# Varying a nanobody against a STAS/SEC14 domain-containing protein

The target is a STAS/SEC14 domain-containing protein from Gammaproteobacteria.

Target sequence: MTDFIAHGKFSVTPYGEVLLCEIQGAWNKEGSELLIEELKSLVQGFAGKKWARVMDMQSWELSTPDAISLMTDFSAWEDQHGCVLRCYIGLNPIQQQLLEMKYQHSHKPQHFSHTDTALTYAKQFLQRL

Starting nanobody, numbered sequentially rather than by an antibody scheme: AVQLQASGGGFVQPGGSLRLSCAASGFTFSSFALGWFRQAPGKEREFVSYIHWGTGRTYYADSVKGRFTISRDNSKNTVYLQMNSLRAEDTATYYCAKFRWLSSILGEGDADYWGQGTQVTVSS

The predicted pose of the binder on its target:
């Protein structure tokens, strides 16, 4: 095995079909693969129901370019597997603009200052579907 | 509250086997990892192994790779550490730990709950 060691720490907490992802530190592609594995595992349990991803980026430091590309590519899988909303906490205005450019062909990212506000929004969004 | 109950320690001769168990209760429905650390007298606590609960992905310290196997039983909320080909240097108190974070690099400082230790003694 010559792969790089995965970097990045995360926690995923389901609130029904809302998945809260808290991420910490510096991330490489291998770390993002671990997060994607966890998300796919949880989504399989939704049995085709619509769901939302809430990303708490407040402790995030940076990601390598290929880690960013992997997450952008993963969004296509998410859209095909019932993801209807992505919410973010802790991005500055420049980071928000860059994220919106990367998702311009998908659901527009929603930005929040506080995690509890984002969770409430996501739960209400899914209830109105 | 999370409670971790470790068991299965004992005395064994070199080359022998032992299986540790860690029963966990009080979970919230977040992702987590469970694992084992050990501490020999006069030494710092060291990482042994952990498993990501959701995916089943496993991690091992180099010193135990190929000899120890971590596994889980979802129906019992229990992790097991099968320890084969035991050596004198495996003698330690083994502690079960729960991590708030998932990562391929988790250390002692990343654990948020600890169980009581169980003693493993490997001696001729």
């Amino acid at each position: 095995m010559t792969d790089f060691i995965a970097h990045g720490k995360f926690s995923v907490t389901p609130y029904g079909e809302v998945l809260l992802c808290e991420i910490q530190g510096a991330w490489n592609k291998e770390g993002s693969e671990l997060l994607i594995e966890e998300l796919k595992s949880l989504v399989q349990g939704f049995a085709g129901k619509k769901w939302a991803r809430v990303m708490d980026m407040q402790s995030w430091e940076l990601s390598t370019p290929d880690a960013i590309s992997l997450m952008t590519d993963f969004s296509a899988w998410e859209d095909q597997h019932g993801c209807v909303l992505r919410c973010y906490i802790g991005l500055n205005p420049i980071q928000q603009q860059l994220l919106e450019m990367k998702y311009q062909h998908s659901h527009k990212p929603q930005h929040f200052s506080h995690t509890d506000t984002a969770l409430t929004y996501a739960k209400q969004f899914l209830q109105r579907l | 509250a999370v409670q971790l109950q470790a068991s299965g320690g004992g005395f064994v001769q070199p080359g022998g086997s032992l299986r540790l168990s860690c029963a966990a209760s009080g979970f919230t429905f977040s992702s987590f990892a469970l694992g084992w650390f050990r501490q020999a007298p006069g030494k710092e606590r060291e990482f042994v192994s952990y498993i990501h609960w959701g995916t089943g992905r496993t991690y091992y310290a180099d010193s135990v790779k190929g000899r120890f196997t971590i596994s889980r039983d979802n129906s019992k909320n229990t992790v097991y550490l099968q320890m084969n080909s035991l050596r004198a240097e495996d003698t330690a108190t083994y502690y079960c730990a729960k991590f708030r974070w998932l990562s391929s690099i988790l250390g002692e400082g990343d654990a948020d709950y600890w169980g009581q230790g169980t003693q493993v003694t490997v001696s001729s």

All structures and binding changes described here are computational predictions, unconfirmed by measurement.

## Candidate 1

The binder takes two mutations: threonine 55 to lysine in CDR2 and leucine 102 to serine in CDR3. Thr55 rests against target Glu37 and Glu38, while Leu102 touches target Phe10 and Glu38 and shares a backbone hydrogen bond with Phe10.

Computed binding goes down sharply, so the starting design remains the current lead. No reliable bound structure emerges, and either mutation could be responsible.

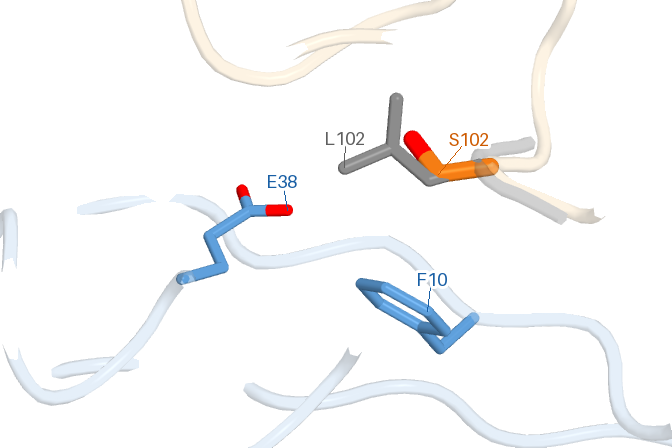
Leucine 102 to serine beside target Phe10 and Glu38, with the old side chain gray, the new one orange and target residues blue. Each close-up shows one of several predicted models, with close polar atoms joined by dashes; the text counts only contacts that most of the models share.

## Candidate 2

Arginine 57 to serine accompanies leucine 102 to phenylalanine. In CDR2, Arg57 touches target Leu34 and forms a salt bridge with Glu37.

The pair is predicted to impair binding severely and is dropped. The binder's placement is uncertain, so contacts cannot explain the loss.

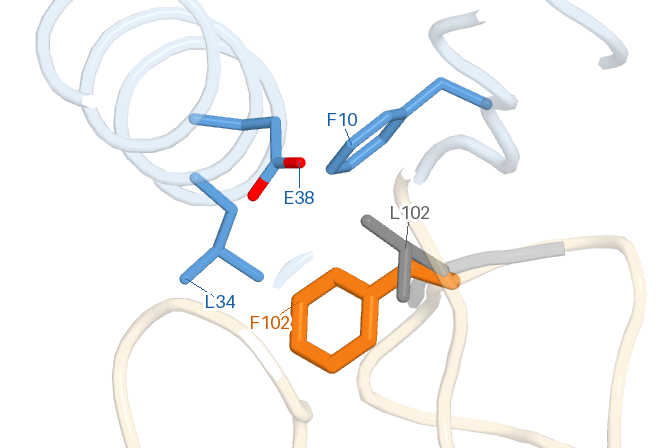
Leucine 102 to phenylalanine, near target Phe10, Leu34 and Glu38.

## Candidate 3

Leucine 102 to tyrosine alone changes the side chain lying against target Phe10 and Glu38.

This is expected to be a far weaker binder, and the current lead stays. No dependable complex is modelled, but a rigid ring may be too bulky for the space leucine fills.

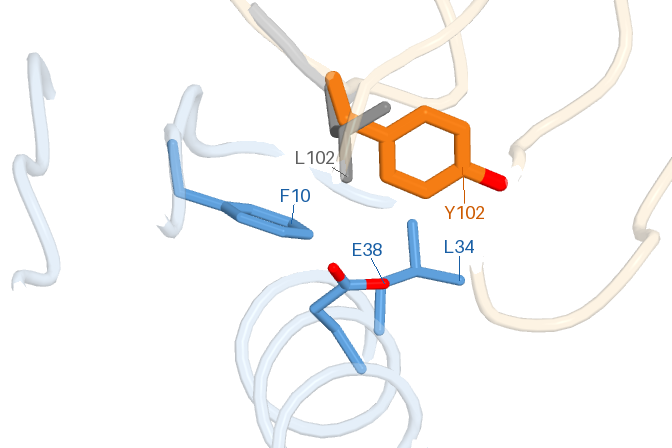
Leucine 102 to tyrosine, near target Phe10, Leu34 and Glu38.

## Candidate 4

CDR3 receives serine 104 to alanine and isoleucine 105 to tyrosine. Ser104 hydrogen-bonds to the backbone of target Ala6, and Ile105 touches target Ile5.

Computed binding goes up, making this the current lead. Ala104 rests on Ala6, while Tyr105 lies along the target's His7, Gly8 and Lys9 and hydrogen-bonds to the Gly8 backbone. Broader coverage of this loop may help, though neither mutation can be credited alone.

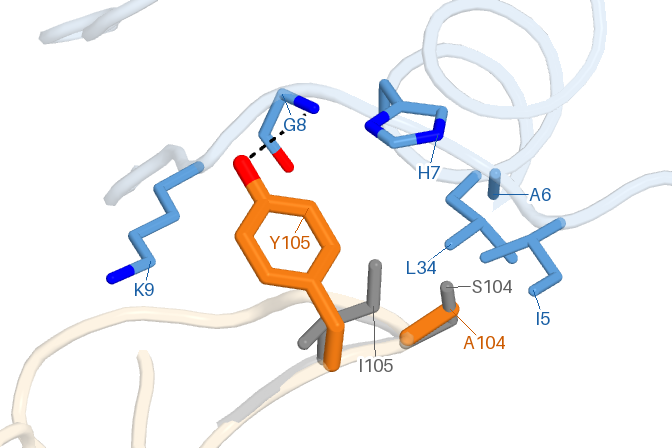
Serine 104 to alanine and isoleucine 105 to tyrosine, along target Ile5 to Lys9.

## Candidate 5

Leucine 102 to phenylalanine is paired with serine 103 to aspartate. Next to the Leu102 contact with Phe10, Ser103 touches target Lys9 and hydrogen-bonds to the Gly8 backbone.

The mutations are predicted to destabilize the complex greatly and are discarded. Without a trustworthy structure, crowding at position 102 is only a guess.

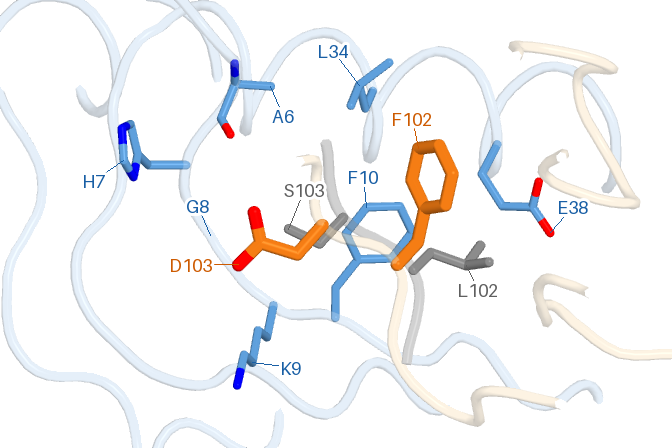
Leucine 102 to phenylalanine and serine 103 to aspartate, near target Gly8, Lys9, Phe10 and Glu38.

## Candidate 6

Glycine 54 to serine adds a side chain where CDR2 only grazes Glu38 and Ser41 on the target's helix.

The change is predicted to improve binding and joins the current lead. Ser54 hydrogen-bonds to Glu38, whose carboxylate is a natural partner for a hydroxyl. This apparently outweighs the loss of Thr55's packing against Glu38 and Ser103's bond to target Gly8.

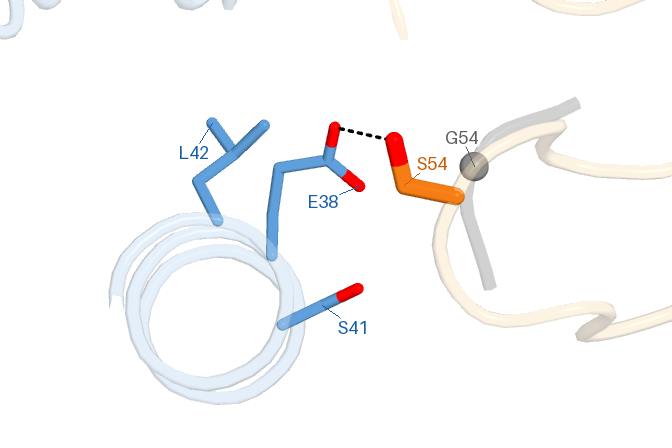
Glycine 54 to serine, facing target Glu38, Ser41 and Leu42.

## Candidate 7

Serine 31 to valine in CDR1 comes with tyrosine 59 to phenylalanine in CDR2. Ser31 touches target Val12 and hydrogen-bonds to its backbone, while Tyr59 merely brushes target Leu34.

A stronger binder is expected, and both mutations enter the current lead. Val31 gives up those hydrogen bonds but nestles against target Val12 and Leu42, and Phe59 settles on Leu34. Binder Thr55 now touches and hydrogen-bonds to Glu38, although some contacts with target Lys9, Ser11 and Thr13 disappear. Burying more nonpolar surface plausibly explains the joint gain.

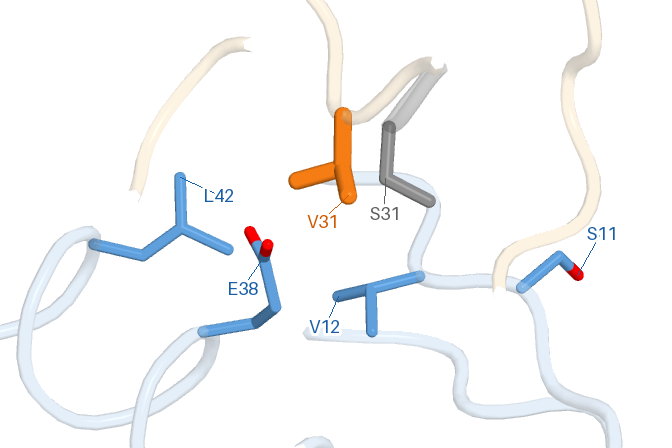
Serine 31 to valine, near target Ser11, Val12, Glu38 and Leu42.

## Candidate 8

The mutations are valine 31 to isoleucine, at the contact with target Val12 and Leu42, and leucine 102 to phenylalanine, at target Phe10 and Glu38.

Computed binding goes down steeply, and neither is kept. Ile31 finds no lasting contact. Phe102 holds Phe10 but leaves Glu38, which engages binder His52 and loses its bond to Thr55. Either larger side chain may fit poorly.

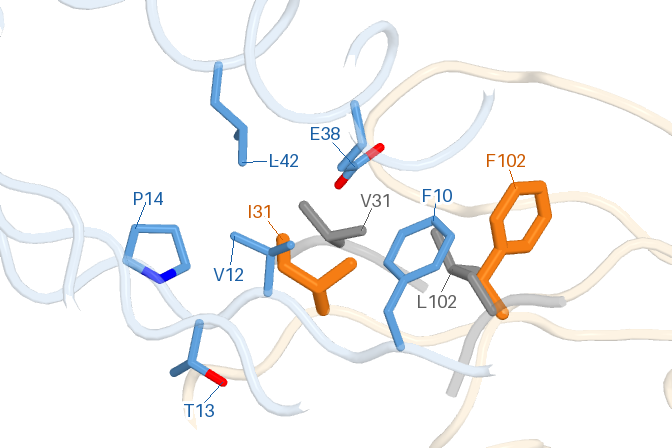
Valine 31 to isoleucine and leucine 102 to phenylalanine, near target Phe10, Val12, Glu38 and Leu42.

## Candidate 9

Alanine 104 to proline alters the CDR3 residue resting on target Ala6.

It is predicted to impair binding, so alanine stays. Pro104 touches target Ala6 and Leu34, but neighboring Tyr105 trades its packing and hydrogen bond at target Gly8 for contact with Ile5. Proline's constrained backbone may reshape CDR3 unfavorably.

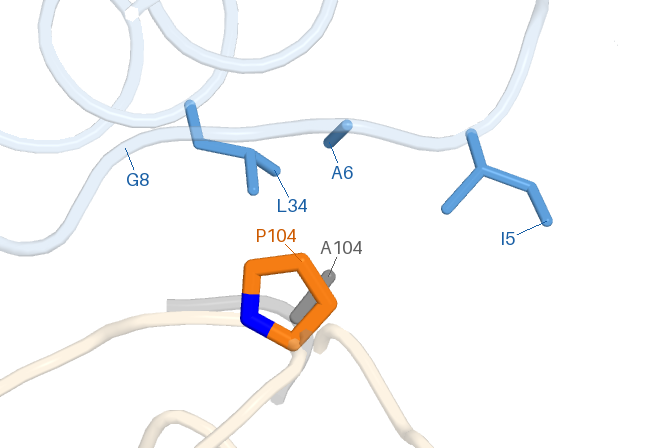
Alanine 104 to proline, among target Ile5, Ala6, Gly8 and Leu34.

## Candidate 10

Threonine 55 to lysine is combined with tyrosine 105 to serine. Thr55 touches target Glu37 and hydrogen-bonds to Glu38, while Tyr105 covers target His7 and Gly8.

The combination is predicted to destabilize the complex severely and is set aside. Lys55 lies against target Glu37 and Ser41 without forming a salt bridge, and Ser105 hardly reaches the target. Losing the Glu38 bond and the ring's coverage could both contribute.

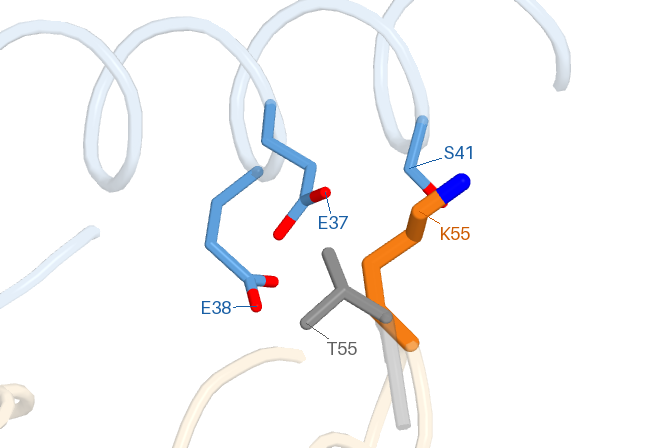
Threonine 55 to lysine, facing target Glu37, Glu38 and Ser41.

## Candidate 11

Tyrosine 105 to phenylalanine removes the hydroxyl from a residue that covers target His7 and Gly8 and bonds to the Gly8 backbone.

Computed binding is essentially unchanged, and the current lead keeps tyrosine. Phe105 touches target Ile5 and His7, while binder Ser103 regains its bond to Gly8. The hydroxyl therefore seems dispensable.

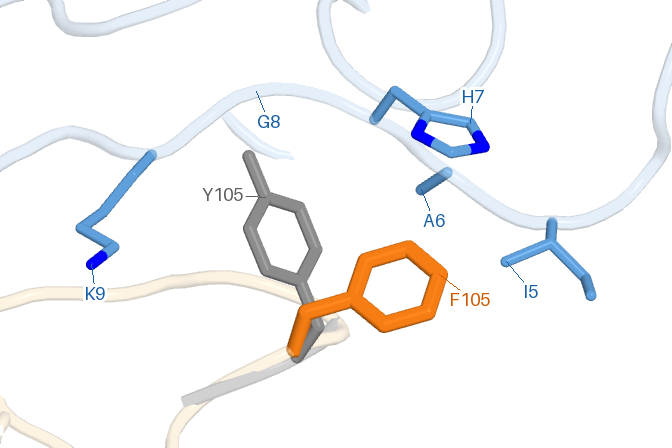
Tyrosine 105 to phenylalanine, along target Ile5 to Lys9.

## Candidate 12

Arginine 57 to lysine goes with tryptophan 101 to leucine. Arg57 touches target Leu34 and pairs with Glu37. In CDR3, Trp101 spreads over the target's strand residues Lys9, Phe10, Ser11, Glu22 and Gln24.

Predicted binding holds about level, and the current lead stands. Lys57 keeps only Leu34, and Leu101 only Phe10. The contacts do not explain why losing so much costs so little.

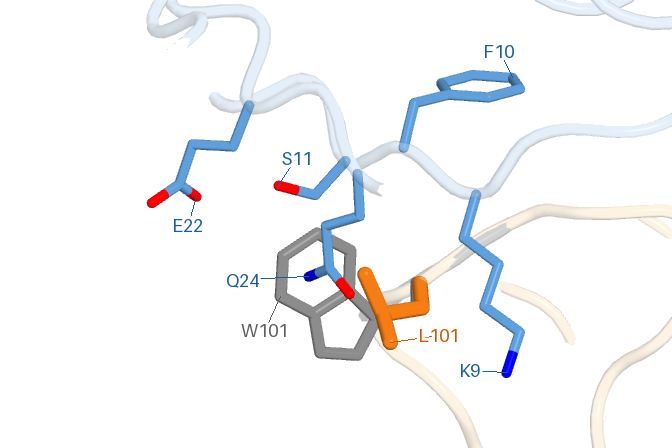
Tryptophan 101 to leucine, over target Lys9, Phe10, Ser11, Glu22 and Gln24.

## Candidate 13

This candidate carries valine 31 to serine and serine 103 to glycine. Val31 sits against target Val12 and Leu42, and Ser103 against target Lys9.

Computed binding stays about the same, so neither is adopted. Ser31 recovers its hydrogen bonds to the Val12 backbone, while Gly103 makes only glancing contact. Those bonds may offset others lost by binder Thr55, Arg100 and Tyr105.

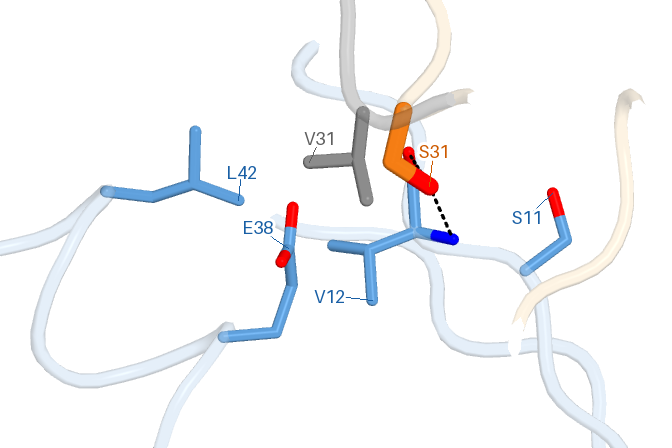
Valine 31 to serine, near target Ser11, Val12, Glu38 and Leu42.

## Candidate 14

CDR2 takes histidine 52 to aspartate and arginine 57 to proline. His52 skims target Leu34 and Glu38, and Arg57 supplies the salt bridge to Glu37.

A much weaker binder is expected, and the pair is rejected. The bound arrangement is unresolved, but aspartate might repel the helix's glutamates, and proline might distort CDR2.

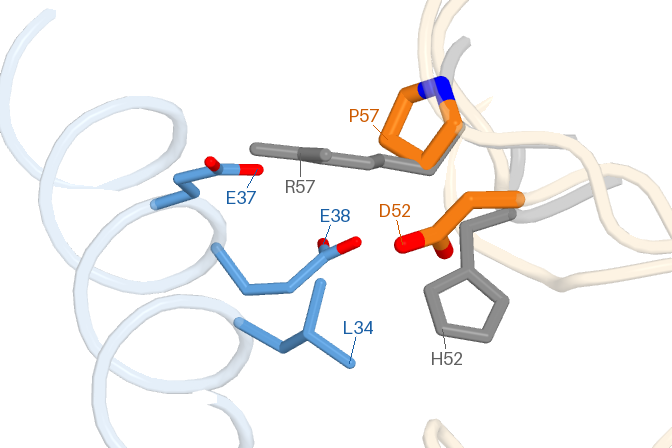
Histidine 52 to aspartate and arginine 57 to proline, laid onto the earlier design's pose beside target Leu34, Glu37 and Glu38.

## Candidate 15

Phenylalanine 29 to asparagine changes a CDR1 residue that has no persistent contact with the target.

The mutation is predicted to stabilize the complex and becomes part of the current lead. Asn29 rests against target Pro14, perhaps because replacing the bulky ring lets CDR1 settle differently.

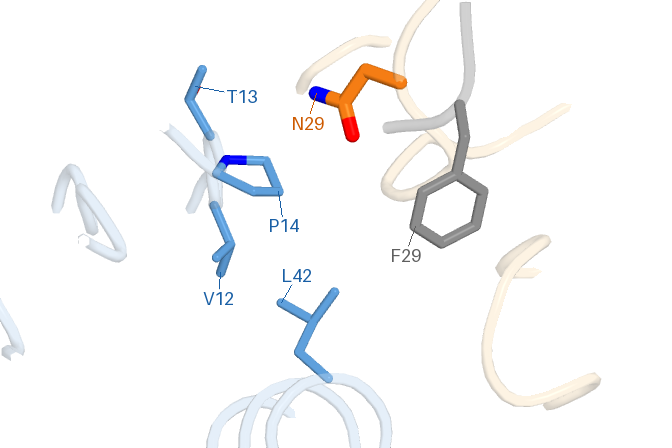
Phenylalanine 29 to asparagine, near target Val12, Thr13, Pro14 and Leu42.

## Candidate 16

Threonine 55 to phenylalanine replaces a residue that touches target Glu37 and Glu38 and hydrogen-bonds to the latter.

Computed binding goes down, so threonine remains. Phe55 touches only Glu37, and binder Ser54 switches its hydrogen bond from Glu38 to target Ser41. Depriving Glu38 of these hydroxyl partners is the likely cost.

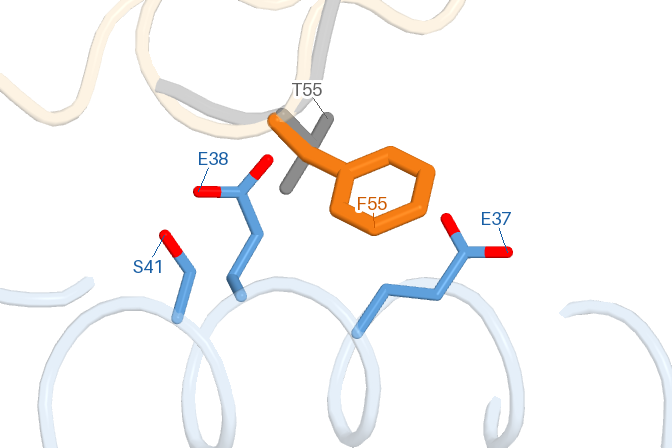
Threonine 55 to phenylalanine, facing target Glu37, Glu38 and Ser41.

## Candidate 17

Leucine 102 to threonine shortens the side chain lying against target Phe10 and Glu38.

This is predicted to impair binding heavily and is not retained. Thr102 keeps the backbone bond and packing with Phe10 but no longer reaches Glu38, and binder Thr55 and Tyr105 lose their hydrogen bonds to the target. Leucine's length and shape probably help seat the surrounding interface.

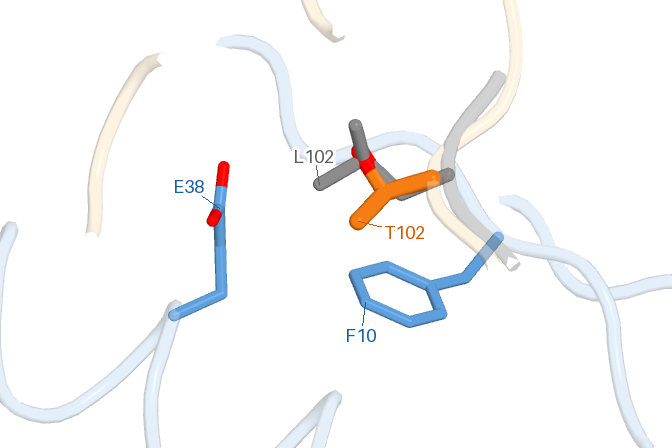
Leucine 102 to threonine, beside target Phe10 and Glu38.

## The final design

Candidate 15 is the overall best and is expected to be a far stronger binder than the start. It carries the new residues Asn29, Val31, Ser54, Phe59, Ala104 and Tyr105.

Final sequence: AVQLQASGGGFVQPGGSLRLSCAASGFTNSVFALGWFRQAPGKEREFVSYIHWSTGRTFYADSVKGRFTISRDNSKNTVYLQMNSLRAEDTATYYCAKFRWLSAYLGEGDADYWGQGTQVTVSS

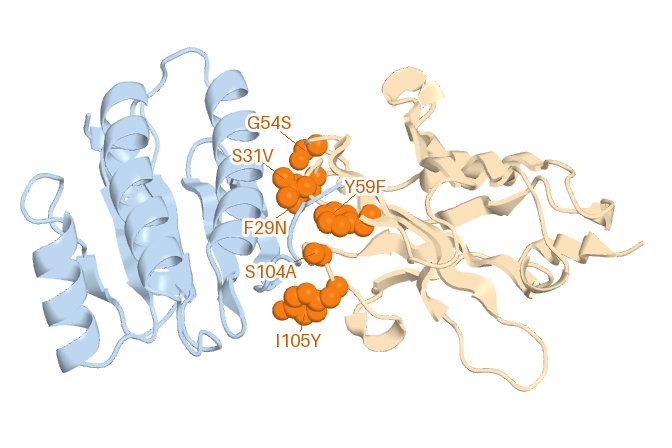
The whole final complex, with the target pale blue, the binder pale orange and side chains that differ from the start as orange spheres.

## What this target wants from a binder

The predictions most clearly favor leucine at binder position 102, bridging the target's strand at Phe10 and its helix at Glu38. Tyrosine and threonine each sharply reduce computed binding, as does every pair containing phenylalanine or serine there.

Facing the acidic helix, they favor small hydroxyl side chains at binder positions 54 and 55 that hydrogen-bond to Glu38. Along the target's loop, they favor alanine at 104 together with an aromatic ring at 105, either tyrosine or phenylalanine. Asparagine suits position 29, beside target Pro14. Binder Val31 and Phe59 are favored as a pair against the target's nonpolar Val12, Leu42 and Leu34, although serine at 31 does about as well when paired with glycine at 103.

Binder Arg57, Arg100 and Asp110 form modelled salt bridges with target Glu37, Glu22 and Lys9, respectively, and Trp101 covers the strands. Visible contacts need not be essential, however: lysine at 57 with leucine at 101 is tolerated, and positions 100 and 110 are untested.

The predictions argue against replacing Leu102 and against phenylalanine at 55 or proline at 104. On evidence from paired mutations only, they also discourage aspartate at 52, lysine at 55, proline at 57 and serine at 105.